The target is a CBS domain-containing protein from Oceanospirillales.

Target sequence: MIGRIRSNSMERAIQAIIQQPVVCVGADDSIESVQQTLDKNRLHCVPVLDAQGGCFGVISAQDLVHFHVLNKNAKAERAWEACSHKVIEVASGASVREVAELMMAHHIHHVLIMEAGDILGIVSSVDIIRHCFDCMNL

Starting minibinder sequence: MERRYAEARLRLDGEEPKDYIIYYERNENGKADVTVEDENGKELSKEEMTSQEFQEFIREVHEYSVGPIEDGTR

A model of the two together, with the target as the first chain:
Amino acid sequence: MIGRIRSNSMERAIQAIIQQPVVCVGADDSIESVQQTLDKNRLHCVPVLDAQGGCFGVISAQDLVHFHVLNKNAKAERAWEACSHKVIEVASGASVREVAELMMAHHIHHVLIMEAGDILGIVSSVDIIRHCFDCMNL
Amino acid sequence: MERRYAEARLRLDGEEPKDYIIYYERNENGKADVTVEDENGKELSKEEMTSQEFQEFIREVHEYSVGPIEDGTR
């Protein structure tokens, strides 16, 4: 039998480690609502969609920490005010290694995963770390 | 006072790409005050946009962008 069920964790396709279905927020959603969405779904980041359903940006827990340090009003402020527009996109078949290398090269902590022009998901550096630890059976 | 910015290299009308800096913030009416500067800091436009107009504007910035947008607060 030539099949090995164990694979190199860094060579797996990134789609295998993203959560489905993708959770998104709207650019006009309040920061309070975005916080609630991250907390409810136990997420570190979400894509922000424009009114057309396209990617406007991304919001991470780090972005929300920065927002709170600036003492802004989460009920009044909107996602479009706080999100990052530095969005790096990769195809769903990209390897975990390739995604990790992009994160390091661009100094980012999240990468948007695309399939056939649609948002398939978003991956954080923490997701990659968790995947690597899970493959070590820890 | 610090403002959010997006820095994008845009290819417009078949010309060579140029760098633009887009400053934006929410005003008292809940709209976006948007200022576009060239790479030298010269103001090219200043406009109040509804949130929907701003979303359409940013979508166009992404469409014409050559490479990743940089952003932050300054």
């Amino acid at each position: 039998m030539i099949g090995r069920i164990r694979s190199n964790s860094m060579e797996r396709a990134i789609q295998a480690i993203i959560q489905q279905p993708v959770v998104c927020v709207g650019a006009d959603d309040s920061i309070e609502s975005v916080q609630q969405t991250l907390d409810k779904n136990r997420l570190h980041c979400v894509p922000v969609l424009d009114a057309q359903g396209g990617c406007f940006g991304v919001i991470s827990a780090q972005d929300l920490v920065h927002f709170h340090v600036l003492n802004k009003n989460a009920k009044a402020e909107r996602a479009w005010e706080a999100c990052s527009h530095k969005v790096i996109e990769v195809a769903s078949g990209a390897s975990v290694r390739e995604v990790a290398e992009l994160m390091m090269a661009h100094h980012i902590h999240h990468v948007l995963i695309m399939e056939a022009g649609d948002i398939l998901g978003i991956v954080s550096s923490v997701d990659i770390i968790r995947h690597c630890f899970d493959c070590m059976n820890l | 006072m610090e403002r959010r910015y997006a820095e994008a290299r845009l290819r417009l009308d078949g010309e060579e790409p140029k760098d633009y800096i887009i400053y934006y913030e929410r005003n008292e009416n809940g709209k976006a005050d948007v200022t576009v500067e060239d790479e030298n800091g010269k103001e090219l436009s200043k406009e109040e946009m509804t949130s929907q107009e701003f979303q359409e504007f940013i979508r166009e910035v992404h469409e014409y962008s050559v490479g990743p947008i940089e952003d932050g607060t300054r």

All structures and binding effects here are computed predictions, not measurements.

The first candidate carries R59K/E70V, and in its presence predicted binding appears greatly diminished. In the starting binder, R59 on helix 1 only grazes the target's D50 and Q52, while E70 on strand 5 rests against target K86 and forms a salt bridge with it. Valine cannot pair with a lysine's charge, which may explain the loss, but the variant has no reliable bound model to check. The starting design stays.

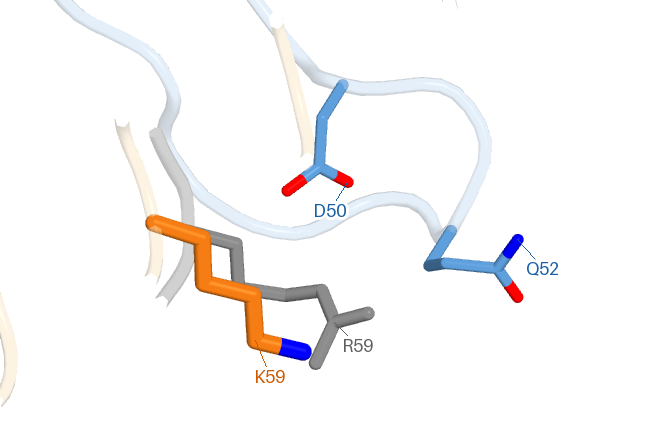
R59K is shown with the old side chain in gray, the new one in orange, and target residues D50 and Q52 in blue. Dashes in these pictures mark polar contacts in a single prediction; some don't hold up in repeat predictions, and the text doesn't count them.

For F54Y/H62S, the predicted verdict is a severely impaired binder. On helix 1, F54 sits against the target's F56 and W80, while H62 touches target H85 and hydrogen-bonds to the backbone of target F56. Tyrosine brings a hydroxyl into an aromatic contact, and serine is probably too short to stand in for histidine. Either could be costly; the variant cannot be placed with confidence and is dropped.

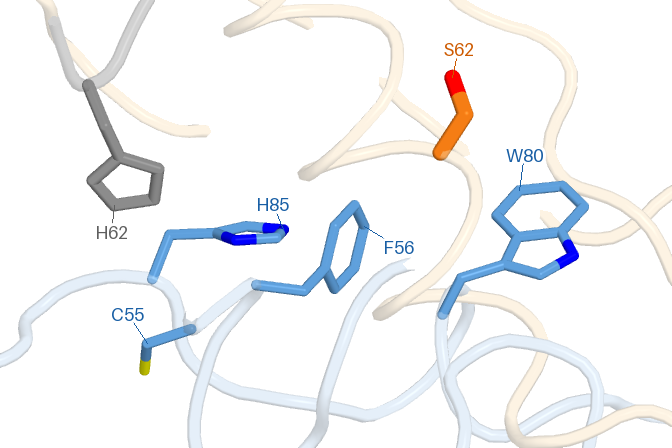
H62S is overlaid on the earlier pose, beside target C55, F56, W80 and H85.

Next comes R4Q/Y24D, and computed affinity worsens sharply. The binder's R4, on strand 1, hydrogen-bonds to the backbone of target C83. Its Y24, on strand 2, leans on target W80 and hydrogen-bonds to target H85. No dependable pose emerges, but replacing a ring with a short carboxylate plausibly leaves the tryptophan less covered. Neither mutation is kept.

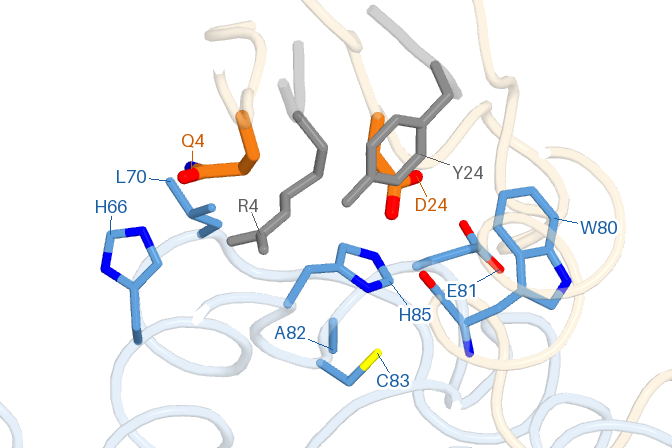
Y24D and R4Q are overlaid on the earlier pose, with target residues including W80, C83 and H85.

Should A6M/Y64K be adopted, the target is expected to be held more tightly. The binder's A6, on strand 1, has no lasting contact, whereas the longer, flexible methionine reaches the ring of target H85. Position 64 on helix 1 has no stable partner before or after. The added packing is the likelier cause, although the mutations are not tested separately. Both are carried forward in the best design so far.

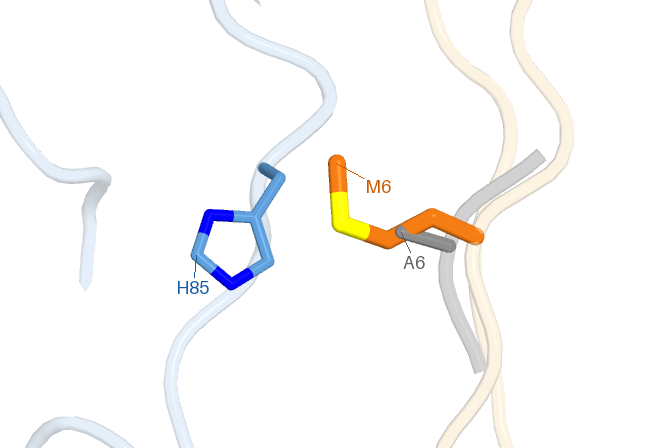
A6M is shown beside target H85.

After M6E/R26V/K31E/A32S, the binder shows a large predicted loss in affinity relative to the best design so far. Its R26, on strand 2, forms salt bridges with target E77 and E81 and lies against target W80. On strand 3, A32 also meets W80, and K31 skims it. The variant's placement is uncertain, but removing positive charges and adding negative ones seems a poor match for this acidic patch, and the methionine against target H85 is gone too. The candidate is discarded.

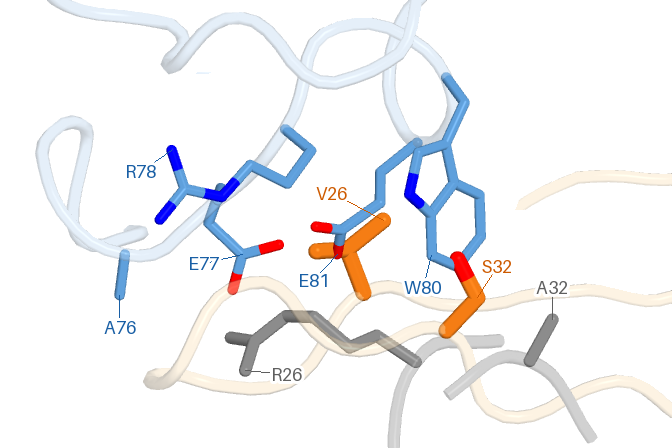
R26V and A32S are overlaid on the earlier pose, near target E77, W80 and E81.

In silico, M6I/G30D/H62K/K64N should lower affinity. The binder's I6 still touches target H85, D30 on strand 3 gains a salt bridge with target R78, and position 64 remains unengaged. K62 hydrogen-bonds to the backbone of target F56 but gives up histidine's packing against H85. Binder I58 also loses H85, while D71 gains packing there and R26 gains it on target E77. Looser contact between helix 1 and H85 may outweigh these gains. The set is not kept.

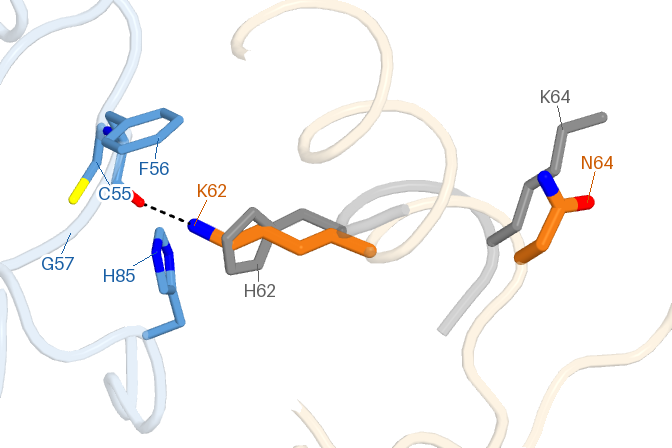
H62K and K64N are shown with target C55, F56, G57 and H85.

With S51H/P68M present, modelled binding appears much weaker. On helix 1, H51 preserves serine's hydrogen bond to target D28 and adds contact with target W80. In the loop, M68 keeps proline's contact with target I88 and also reaches target K86 and H106. These contacts do not explain the loss. Proline's rigidity may help shape the loop, but that is conjecture. The binder retains S51 and P68.

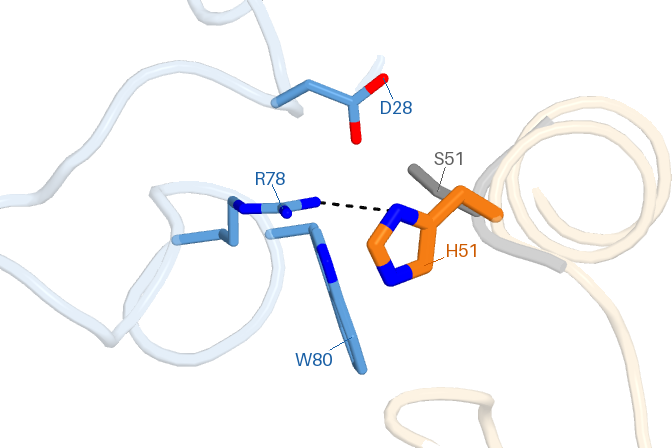
S51H is shown with target D28, R78 and W80.

The computed verdict on Y24R/A32M is a far poorer binder. R24 hydrogen-bonds to the backbone of target C83 but loses tyrosine's contacts with target W80 and H85. The bulkier M32 touches target W80 and E81, while binder R26 comes off W80. Binder S51 picks up W80 and R4 bonds to the backbone of target A82, apparently without compensating. This suggests that the original arrangement around the tryptophan fits better, and it is retained.

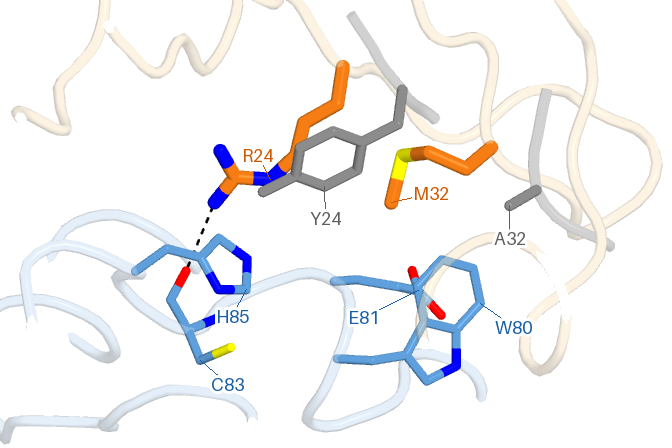
Y24R and A32M are shown with target W80, E81, C83 and H85.

Now take E25D/K31Y/A32P/E70D: predicted affinity falls steeply. The binder's E25 and K31 only brush target W80, but A32 lies directly against it. Proline lacks a backbone NH and could distort strand 3, while the shorter D70 might reach target K86 less easily. Without a trustworthy pose these remain guesses, and none of the mutations goes forward.

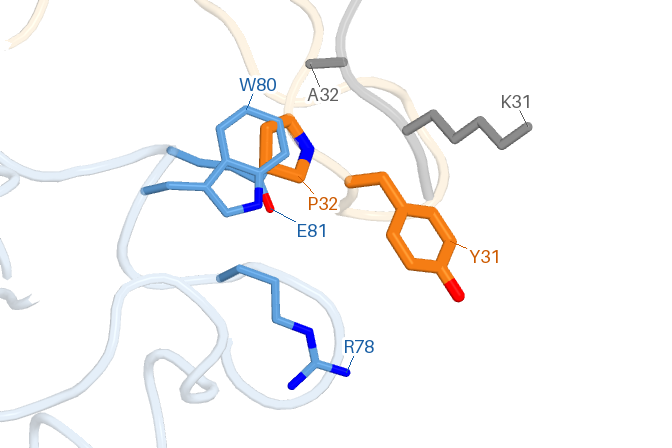
A32P and K31Y are overlaid on the earlier pose, near target R78, W80 and E81.

Should R26I/R59T be adopted, the target is predicted to be held far more weakly. In the best design so far, both arginines form salt bridges: R26 with target E77 and E81, and R59 with target D50. Short, branched, uncharged side chains can supply neither that reach nor that charge. This is a plausible cause, though the variant finds no convincing binding position. Both arginines stay.

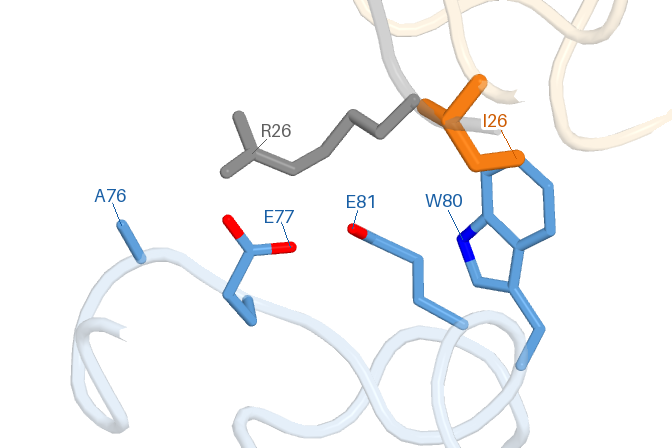
R26I is shown with target A76, E77, W80 and E81.

After R26L/A32V/S51N/D71M, modelled affinity drops far below that of the best design so far. L26 still touches target W80 but has no salt bridges, and V32 leaves W80, merely grazing target F56. On strand 5, M71 loses aspartate's hydrogen bonds to target S84 and the H85 backbone. The binder shifts, with N51 trading target D28 for D50, C55 and F56, and R4 reaching target E81. Meanwhile binder M6, F54 and Q55 lose target H85, W80 and A27, respectively. The original polar contacts may hold the binder in register. The candidate is set aside.

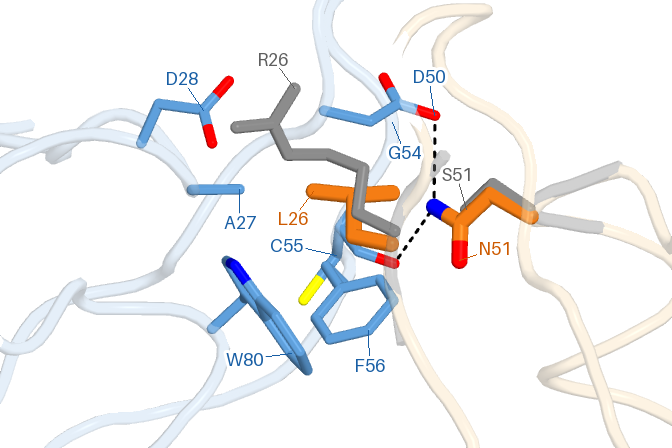
R26L and S51N are shown near target D28, D50, F56 and W80, with the old binder overlaid on the new pose.

In silico, M6L/Q55N should lower affinity greatly. On helix 1, Q55 fits against target A27, D50 and F56 and hydrogen-bonds to target D28 and the A51 backbone. Asparagine has the same amide on a chain one carbon shorter, so it may fall short of these partners. Leucine could also fit target H85 less well than methionine. No reliable structure distinguishes these possibilities, and both mutations are dropped.

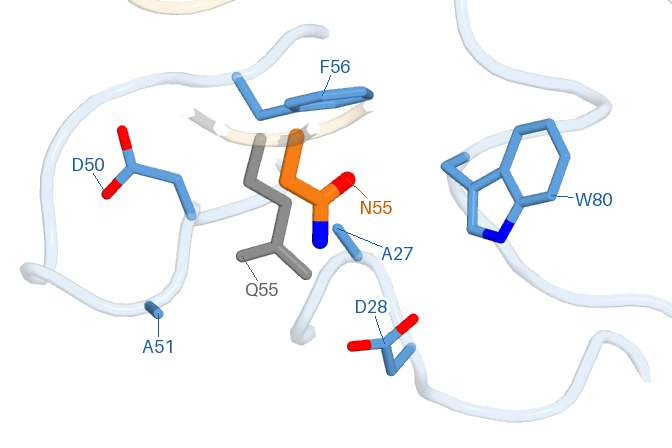
Q55N is shown with target A27, D28, D50, A51 and F56.

In the presence of I58V/H62R, predicted binding appears enhanced. On helix 1, the smaller V58 maintains contact with target F56 and H85. R62 gives up histidine's packing on H85, but hydrogen-bonds to the backbone of target C55 and forms a salt bridge with target E89. The earlier lysine here made no such bridge, so arginine's reach and broad guanidinium group may matter beyond charge alone. Valine's share is unresolved, and both mutations join the best design so far.

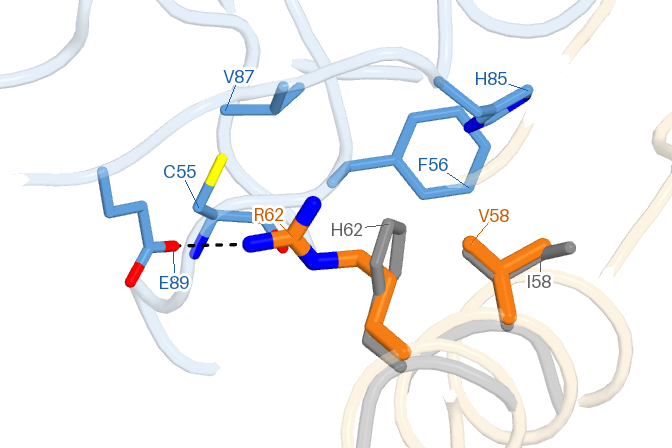
H62R and I58V are shown with target C55, F56, H85 and E89.

For E25D/R59Q, the predicted verdict is a much weaker binder. R59 at this stage has a salt bridge with target D50 and a hydrogen bond to target Q52, whereas neutral glutamine only brushes target D50 and C55. On strand 2, D25 loses a marginal contact with target W80, and neighbouring Y24 comes off that ring too. These losses probably outweigh binder R4's new hydrogen bonds to the backbone of target E81 and A82. The pair is not kept.

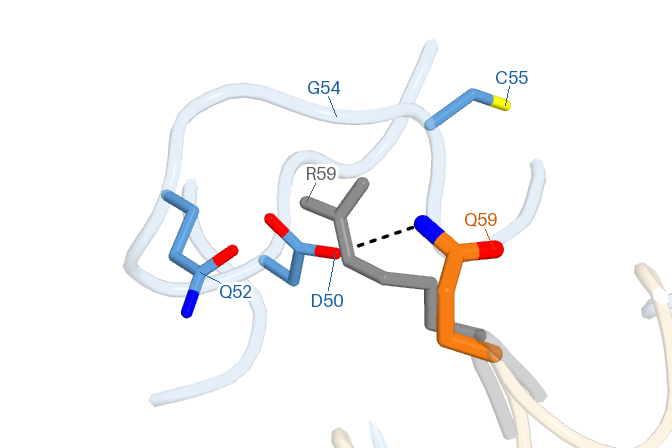
R59Q is shown with target D50, Q52, G54 and C55.

Consider Y24A/R26K/A32S/E70S: computed affinity is far worse. The binder's Y24, R26 and A32 all lie against target W80, and E70 pairs with target K86. Lysine conserves the charge at position 26, but the tyrosine ring and the acidic partner for K86 disappear. The bound arrangement is uncertain, so the cost cannot be assigned to any one change. The best design so far stands.

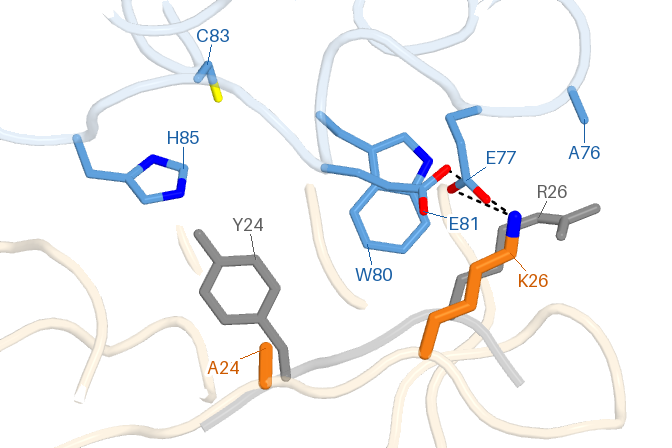
R26K and Y24A are shown with target E77, W80, E81 and H85.

Should M1E/L12V/E25Q/Q52K be adopted, the target is expected to be held more tightly. Binder positions 1 and 12 lie in loops and make no lasting contact in either form. Q25 skims target W80 just as glutamate does, and on helix 1 the binder's K52 loses glutamine's faint contact with target D28 and A51. The contacts do not account for the gain, which may be indirect. All four mutations are kept.

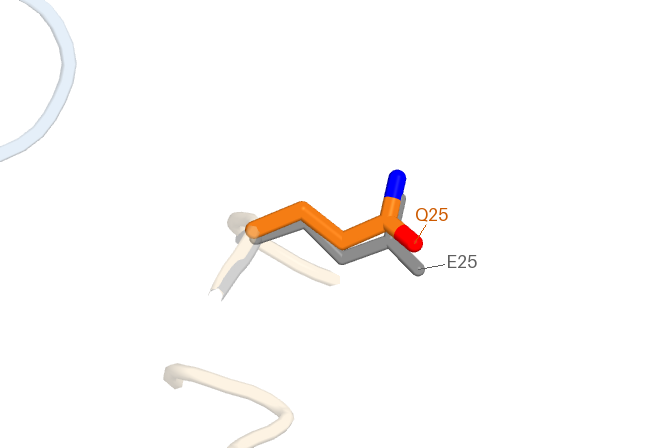
E25Q is shown, with no target residue near enough to be drawn.

The best design overall is therefore M1E/A6M/L12V/E25Q/Q52K/I58V/H62R/Y64K. It is predicted to bind far better than the start, and its interface is modelled with confidence.

Final sequence: EERRYMEARLRVDGEEPKDYIIYYQRNENGKADVTVEDENGKELSKEEMTSKEFQEFVREVREKSVGPIEDGTR

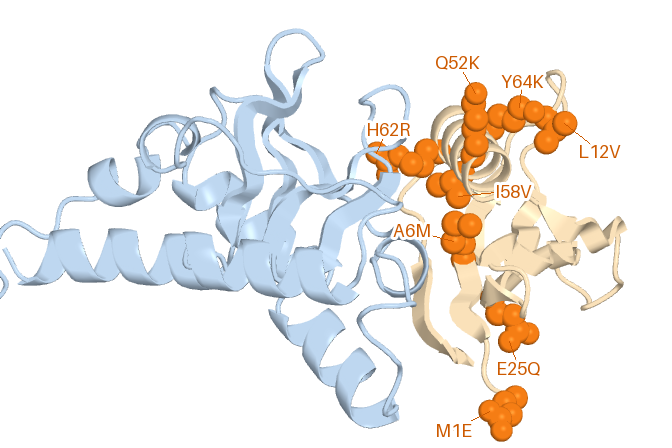
The whole final complex is shown with the target in pale blue, the binder in pale orange, and side chains that differ from the start as orange spheres.

The predictions favor a binder that covers the target's F56, W80 and H85 with closely fitting side chains. In this binder, that means aromatic Y24 and F54, a small alanine at 32, methionine at 6, and aliphatic residues at 58 and 69, with P68 against target I88.

Around that core, they favor matched charges and polar groups of the appropriate length. Binder R26 meets target E77 and E81, R59 meets D50, R62 meets E89, and E70 meets K86. Binder S51 and Q55 hydrogen-bond to target D28, D71 to target S84 and the H85 backbone, and R4 to the backbone of target C83.

The predictions disfavor candidates that strip these charges, shorten Q55, remove the ring at 24, or put a larger residue at 32. Because the mutations come in groups, each of these preferences is an inference. Extra contacts alone are no assurance of better predicted binding: the favored candidates preserve the packing around target W80 and keep the binder's existing salt-bridging residues.